# Designing a minibinder for a Prevotella phosphopantetheinyl transferase

A lone tryptophan stands out at this binding site, a broad aromatic ring in a neighbourhood of arginines and acidic side chains. It belongs to the target, a 4'-phosphopantetheinyl transferase superfamily protein from an unclassified Prevotella. The binder is a helical miniprotein of 91 residues. Nothing here has been tested at the bench: all structures and effects on binding are computed.

Target sequence: MTIDSIDIVPSARVGDRRRAEREAVCELLRRNGLGPLTHDEQGAPHLDGMFISVSHSREKAVIAFSSDSPLGVDTEPTSPRISRIIERVLTERERQMPLDPHVRWMAKEAVFKAAAIDDLTIAEITVSPDGMAEARGRNFIWRLAAPDIVVAFPVRSY

Starting binder: MDIEIMDSFFIALKYVIKGIDDEEDYDKYFEQLDKFEKQMDELEKIYKENGKLNEEQQKEYEELIKNMKEFLEKLLKKNKKAKYKVFKLIV

The predicted pose of the binder on its target:
């Protein structure tokens, strides 16, 4: 499993933000020896023979990839709105397990991507502080790759 | 005024805009979101200070929510993929 990130260079030109994001992802793919992405019908990134997840904020782009396991990655700057909205999507078990709201939000997002279940909601995902998560009877591992980057992947069946 | 519903709405809008992959107006959508956020932050401050909005402020809040809903609907037509993200983020 490989996780890589790159800063998104601020553009001096108005309207260049989408291009800067695409260029950052392209550079991440190139320096990791990966081909260009396609996208499935849900809009999720796809590579032949490789599991990949992509996330970006205003300041960085992140990819996570593996030949062996589905995965999800999320990067998010801190936000007072995220810290408040997390209260609406906590499971009852999560209310008994303190965790930084920003970390929990990123972990739920990463698990959501790794699970790839069409009708899964953030409120159905239980994130535990010990690096475990659960959704619909499936177990996941989550971890901080950086203070603002979470990766998640299913527990291996071997 | 429900601050928690407002937070959900702004998070949903941000996610919809981030997923507009082929749209040339990406920065304009974030500018509009920033304008909505500034307007709502003013109303939120008044609500926190006074415990309520007066009649004019309540009308402003309702008009702002209406405009944000219209904007979201417009963006969802441009970004079909975001419908799944918005649905899956809000219970």
């Amino acid at each position: 499993m490989t996780i890589d990130s790159i800063d998104i260079v601020p553009s001096a030109r108005v309207g260049d933000r989408r291009r800067a994001e695409r260029e950052a992802v392209c550079e991440l793919l190139r320096r990791n020896g990966l081909g260009p992405l396609t996208h499935d019908e849900q809009g999720a990134p796809h590579l032949d023979g490789m599991f990949i997840s992509v996330s970006h904020s205003r300041e960085k782009a992140v990819i996570a990839f593996s030949s062996d396991s589905p995965l999800g990655v999320d990067t998010e700057p801190t936000s007072p709105r995220i810290s408040r909205i997390i209260e609406r999507v906590l499971t009852e078990r999560e209310r008994q397990m303190p965790l930084d709201p920003h970390v929990r939000w990123m972990a739920k997002e990463a698990v959501f991507k790794a699970a790839a279940i069409d009708d899964l909601t953030i409120a159905e995902i239980t994130v535990s502080p010990d690096g475990m998560a659960e959704a619909r009877g499936r177990n996941f591992i989550w971890r901080l790759a950086a203070p603002d980057i979470v990766v998640a992947f299913p527990v291996r069946s071997y | 005024m429900d601050i928690e519903i407002m937070d959900s709405f702004f998070i949903a809008l941000k996610y919809v805009i981030k997923g507009i992959d082929d749209e040339e107006d990406y920065d304009k959508y974030f500018e509009q979101l920033d304008k909505f956020e500034k307007q709502m932050d003013e109303l939120e401050k008044i609500y926190k200070e006074n415990g309520k909005l007066n009649e004019e402020q309540q009308k402003e809040y309702e008009e702002l929510i209406k405009n944000m809903k219209e904007f979201l609907e417009k963006l969802l037509k441009k970004n079909k993929k975001a419908k799944y993200k918005v649905f899956k983020l809000i219970v």

Each step alters the binder and is compared with the current lead, which at first is the starting design.

Step 1. Tyrosine goes in place of Asp27 and lysine in place of Glu44, both in helix 2. Predicted affinity falls sharply. In the lead, Asp27 lies against the target's Gly15 and Arg17 and hydrogen-bonds to the Gly15 backbone, while Glu44 just grazes the target's Arg84. The variant cannot be placed on the target with confidence. Removing acids near arginines and adding a positive charge plausibly works against binding, but neither change can be blamed alone. The lead stays.

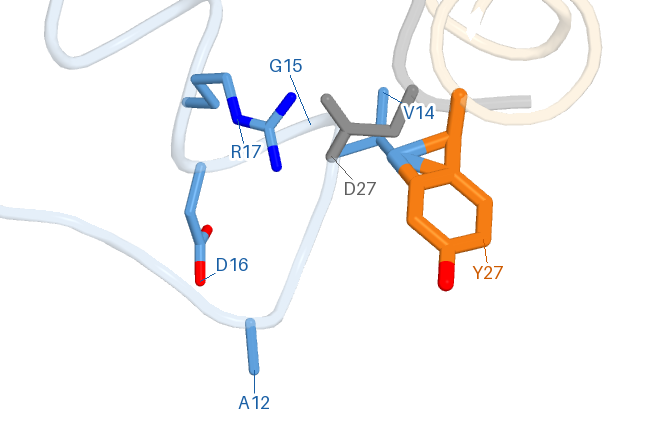
Tyrosine in place of Asp27 near the target's Val14, Gly15 and Arg17, with the old side chain gray, the new one orange and target residues blue. Throughout, dashed lines are the polar contacts of just the one model drawn; some don't hold up in repeat predictions, and the text doesn't count them.

Step 2. With tyrosine in place of Ile11 in helix 1, predicted affinity is about level. Isoleucine rests on a hydrophobic patch formed by the target's Ile82, Ile85 and Trp105. Tyrosine keeps Ile85 and Trp105, loses Ile82, and hydrogen-bonds to Trp105 and the target's Glu109. The binder's Tyr15 loses its hydrogen bonds to those same partners, so one tyrosine seems simply to take over from the other. Ile11 is kept.

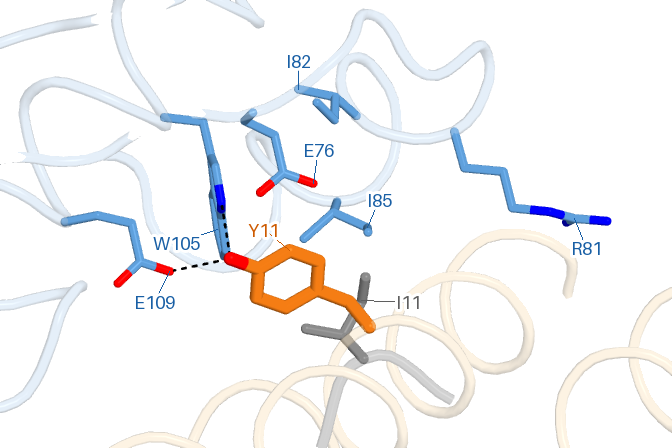
Tyrosine in place of Ile11, with the target's Ile82, Ile85, Trp105 and Glu109.

Step 3. Helix 1 receives phenylalanine in place of Ile5 and tryptophan in place of Tyr15. The pair is predicted to be tolerated, without gain. Either residue at position 5 only brushes the target's Arg88. Tyr15 hydrogen-bonds to the target's Trp105 and Glu109; tryptophan keeps the Glu109 bond and lies against Trp105 and the target's Ile122. Its broader surface may compensate for the lost hydrogen bond. Neither change is carried forward.

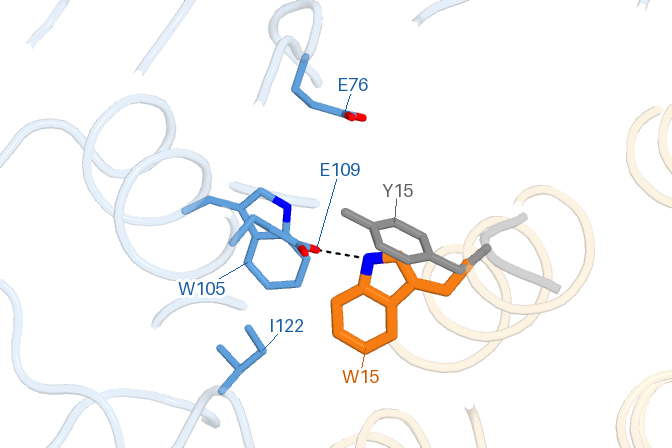
Tryptophan in place of Tyr15, with the target's Trp105, Glu109 and Ile122.

Step 4. Phenylalanine in place of Asp7 comes with threonine in place of Lys14, both in helix 1. This is expected to be a weaker binder. Asp7 forms salt bridges with the target's Arg81 and Arg84, and Lys14 pairs with its Glu76. No reliable binding geometry emerges for the variant. The ring may be too bulky beside the arginines, or threonine, short and neutral, may leave Glu76 wanting a partner. The lead is unchanged.

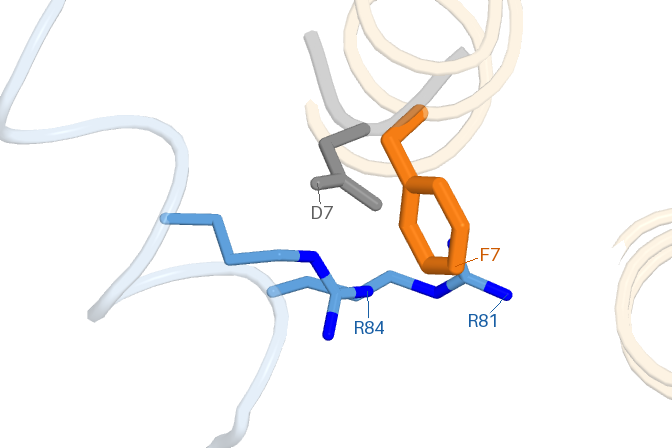
Phenylalanine in place of Asp7, laid onto the earlier design's pose beside the target's Arg81 and Arg84.

Step 5. Isoleucine in place of Leu89, in helix 4, leaves predicted affinity essentially unchanged. The old and new side chains each sit against the target's Trp105. They have the same size and differ in branching, which this contact appears not to distinguish. Leu89 remains.

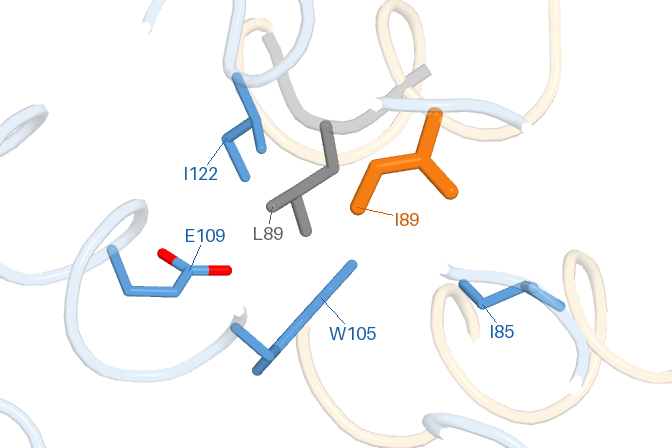
Isoleucine in place of Leu89, with the target's Ile85, Trp105 and Ile122.

Step 6. When isoleucine goes in place of Glu37 in helix 2, predicted affinity decreases. Glutamate makes a salt bridge with the target's Arg81, which a hydrocarbon side chain cannot do, and the variant's placement is uncertain. Since this change comes alone, it is good evidence that the position matters, probably through its negative charge. The lead keeps Glu37.

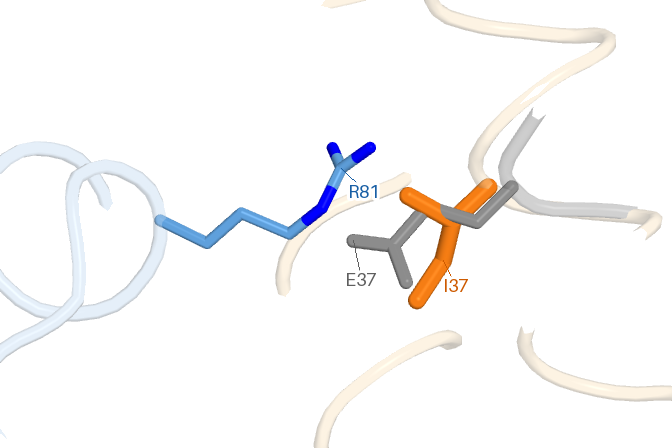
Isoleucine in place of Glu37, laid onto the earlier design's pose next to the target's Arg81.

Step 7. Glycine takes the place of the binder's Lys81 in helix 4, and the modelled interface holds steady. Lysine leans on the target's Gln42, whereas glycine hardly reaches it. Losing an entire side chain at so little cost suggests that this contact contributes little. The change is not adopted.

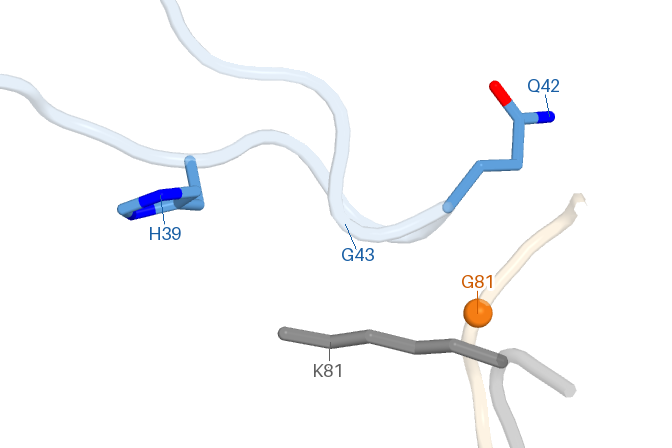
Glycine in place of the binder's Lys81, near the target's His39, Gln42 and Gly43.

Step 8. Valine in place of Leu89 is predicted to be tolerated, with no advantage. The smaller side chain leaves the target's Trp105 and instead meets the target's Val89, Thr121 and Ile122. Together with step 5, this suggests that several aliphatic shapes can find a comparable fit here. The lead retains leucine.

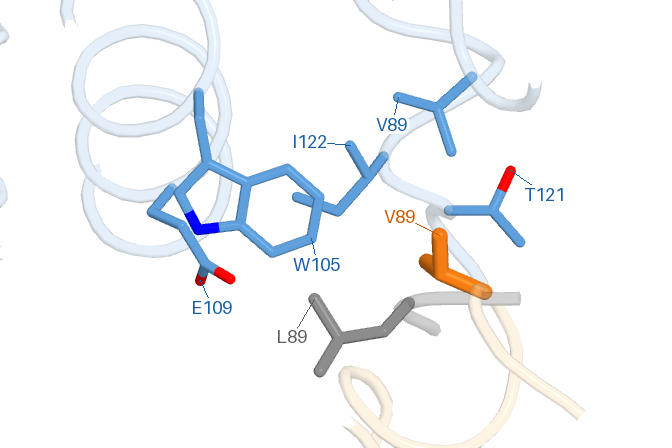
Valine in place of Leu89, with the target's Val89, Trp105, Thr121 and Ile122.

Step 9. Tryptophan goes in place of Glu4 in helix 1, and histidine in place of Tyr26 in helix 2. The modelled interface deteriorates. Glu4 takes part in a backbone hydrogen bond with the target's Arg88. Tyr26 rests against the target's Arg17, Arg18 and Glu21, hydrogen-bonding to the last. The variant's binding mode is too uncertain to read contacts from. Trading an acid for a bulky ring near Arg88 may be the cost, but histidine could also contribute. Both changes are dropped.

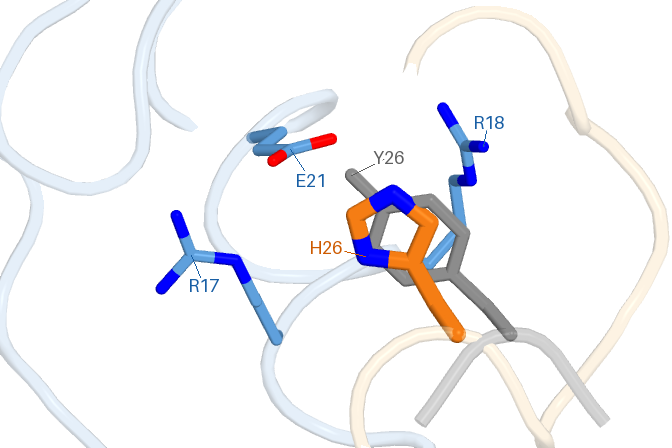
Histidine in place of Tyr26, with the target's Arg17, Arg18 and Glu21.

Step 10. With methionine in place of Ile5, predicted affinity scarcely moves. Like isoleucine, and like phenylalanine in step 3, methionine makes only glancing contact with the target's Arg88. This helix 1 position appears peripheral, and Ile5 stays.

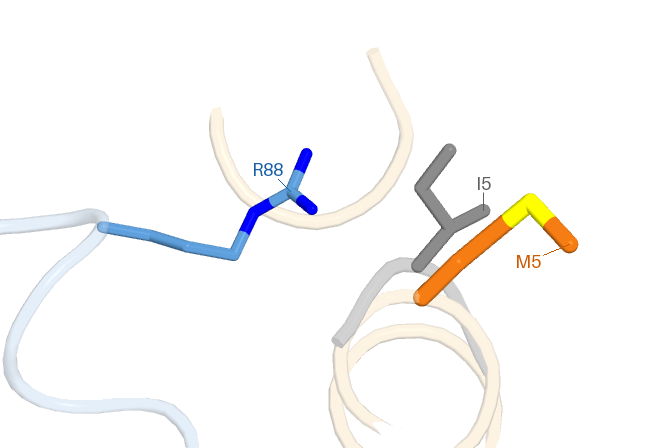
Methionine in place of Ile5, beside the target's Arg88.

Step 11. Serine goes in place of Asp7, and predicted affinity rises sharply. Serine gives up the salt bridges to the target's Arg81 and Arg84, but still touches these residues and hydrogen-bonds to Arg84. Elsewhere, the binder's Glu4 gains a salt bridge with the target's Arg88, and Tyr15 exchanges its hydrogen bond to Glu109 for bonds to the target's Asp74 and Glu76. The loop after helix 1 loses polar contacts with the target's Arg18 and Arg22. One inference is that a smaller side chain lets helix 1 settle more favorably, outweighing the lost charge pairing. This variant becomes the current lead.

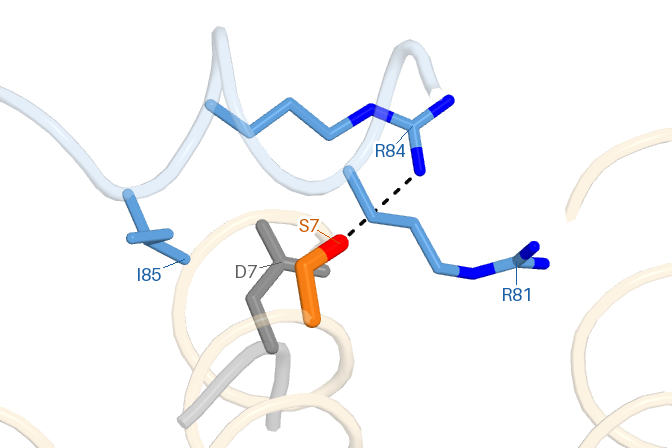
Serine in place of Asp7, with the target's Arg81, Arg84 and Ile85.

Step 12. Arginine in place of the binder's Lys85, in helix 4, makes no clear difference to predicted affinity. Either side chain forms a salt bridge with the target's Glu109 and lies against its Phe112. A backbone hydrogen bond to the target's Ile122 disappears, as does Leu89's contact with Trp105, while the binder's Tyr84 and Phe87 reach the target's Thr121. With the charge preserved, these shifts seem to balance. Lys85 is retained.

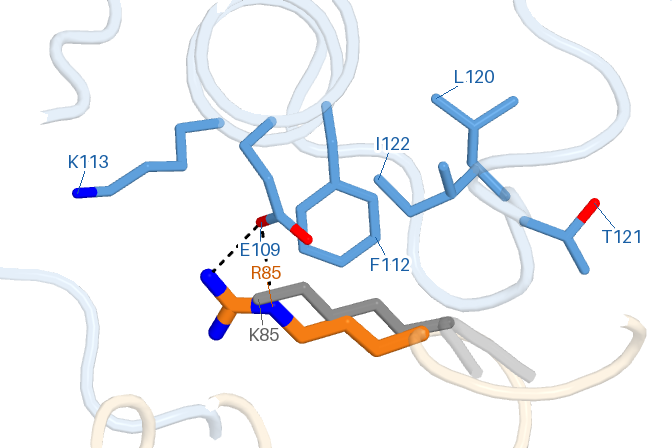
Arginine in place of the binder's Lys85, with the target's Glu109, Phe112 and Ile122.

Step 13. Lysine in place of Ser7 is combined with glutamate in place of Lys14. The result is predicted to be severely damaging. Ser7 hydrogen-bonds to the target's Arg84, and Lys14 pairs with its Glu76. The variant has no dependable modelled position, but each change would bring like charges together: lysine beside Arg81 and Arg84, glutamate beside Glu76. Repulsion is a reasonable explanation, though the shares cannot be separated. The Ser7 design remains the lead.

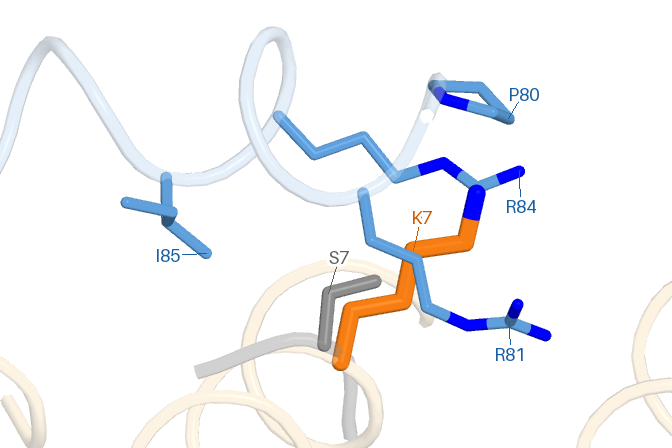
Lysine in place of Ser7, laid onto the earlier design's pose near the target's Arg81 and Arg84.

Step 14. Leucine in place of Phe10, in helix 1, gives about the same predicted affinity. Leucine lies along the target's Arg81, as phenylalanine does. Around that arginine, the binder's Met40 and Glu44 lose their interactions while Glu37 gains close contact. An aromatic ring seems unnecessary here, perhaps because aliphatic groups can also cover the stem of an arginine. Phe10 stays.

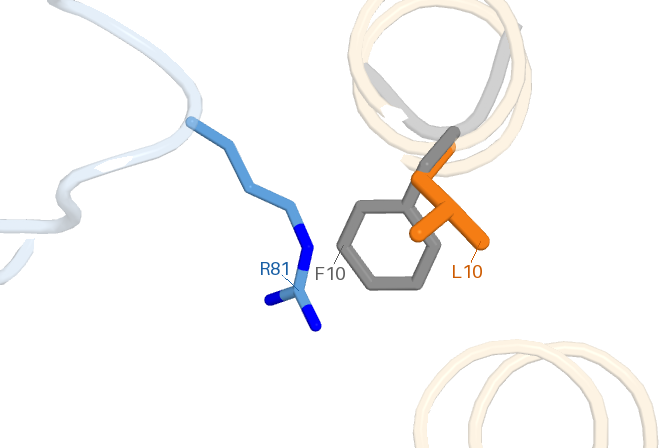
Leucine in place of Phe10, against the target's Arg81.

Step 15. Helix 2 receives lysine in place of Tyr26 and aspartate in place of Glu37. Predicted affinity increases. Aspartate preserves the salt bridge to the target's Arg81 and adds one to its Arg58. Lysine gives up tyrosine's contacts with the target's Arg17 and Glu21 and stays against its Arg18, a meeting of like charges that does not explain the gain. However, the binder's Glu23 now pairs with Arg18, and Asp27 also contacts it. The benefit may come from Asp37, from this rearrangement, or from both. The two changes are carried forward together.

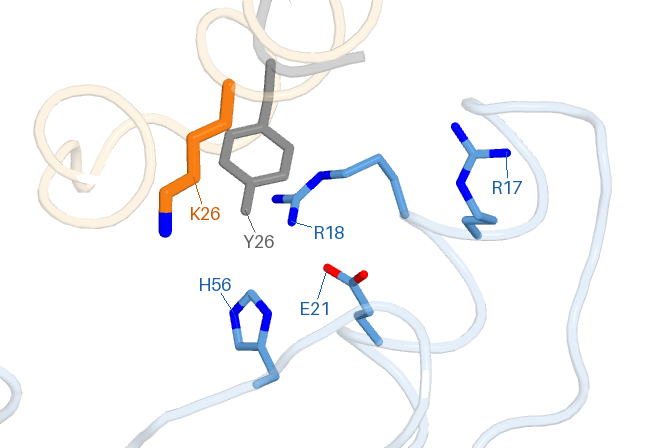
Lysine in place of Tyr26, with the target's Arg17, Arg18 and Glu21.

The best design overall is the one from step 15, carrying Ser7, Lys26 and Asp37. It is expected to be a much stronger binder than the starting design, and its interface is modelled with confidence.

Final binder: MDIEIMSSFFIALKYVIKGIDDEEDKDKYFEQLDKFDKQMDELEKIYKENGKLNEEQQKEYEELIKNMKEFLEKLLKKNKKAKYKVFKLIV

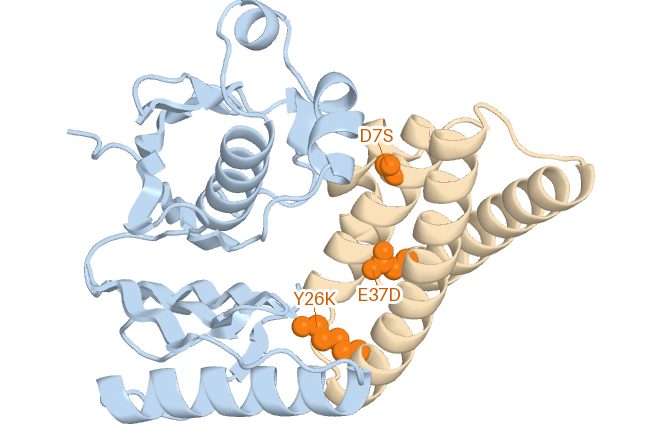
The final complex, with the target pale blue, the binder pale orange and the side chains that differ from the start as orange spheres.

What does this target want? The predictions favor an acidic face on binder helix 2. Asp37, Asp41 and Glu44 surround the target's Arg81, while Glu23, Asp27 and Asp34 meet the arginines at target positions 17, 18, 22 and 58. The clearest evidence for an acid is at binder position 37. At binder position 7 they favor small, polar serine, even though aspartate can form salt bridges there.

Opposite the target's acids, the favored design is positive: binder Lys14 and Lys18 meet Glu76, and lysine or arginine at binder position 85 meets Glu109. Around the target's Trp105, it has hydrophobic or aromatic side chains at binder positions 11, 15 and 89, with some freedom of shape. Binder positions 5, 10 and 81 also accept the alternatives tried.

The predictions argue against a hydrophobic residue at binder position 37. With less certainty, because these changes come in pairs, they also discourage bulky or positive residues at position 7, losing the positive charge at 14, and removing the acids at 4, 27 and 44.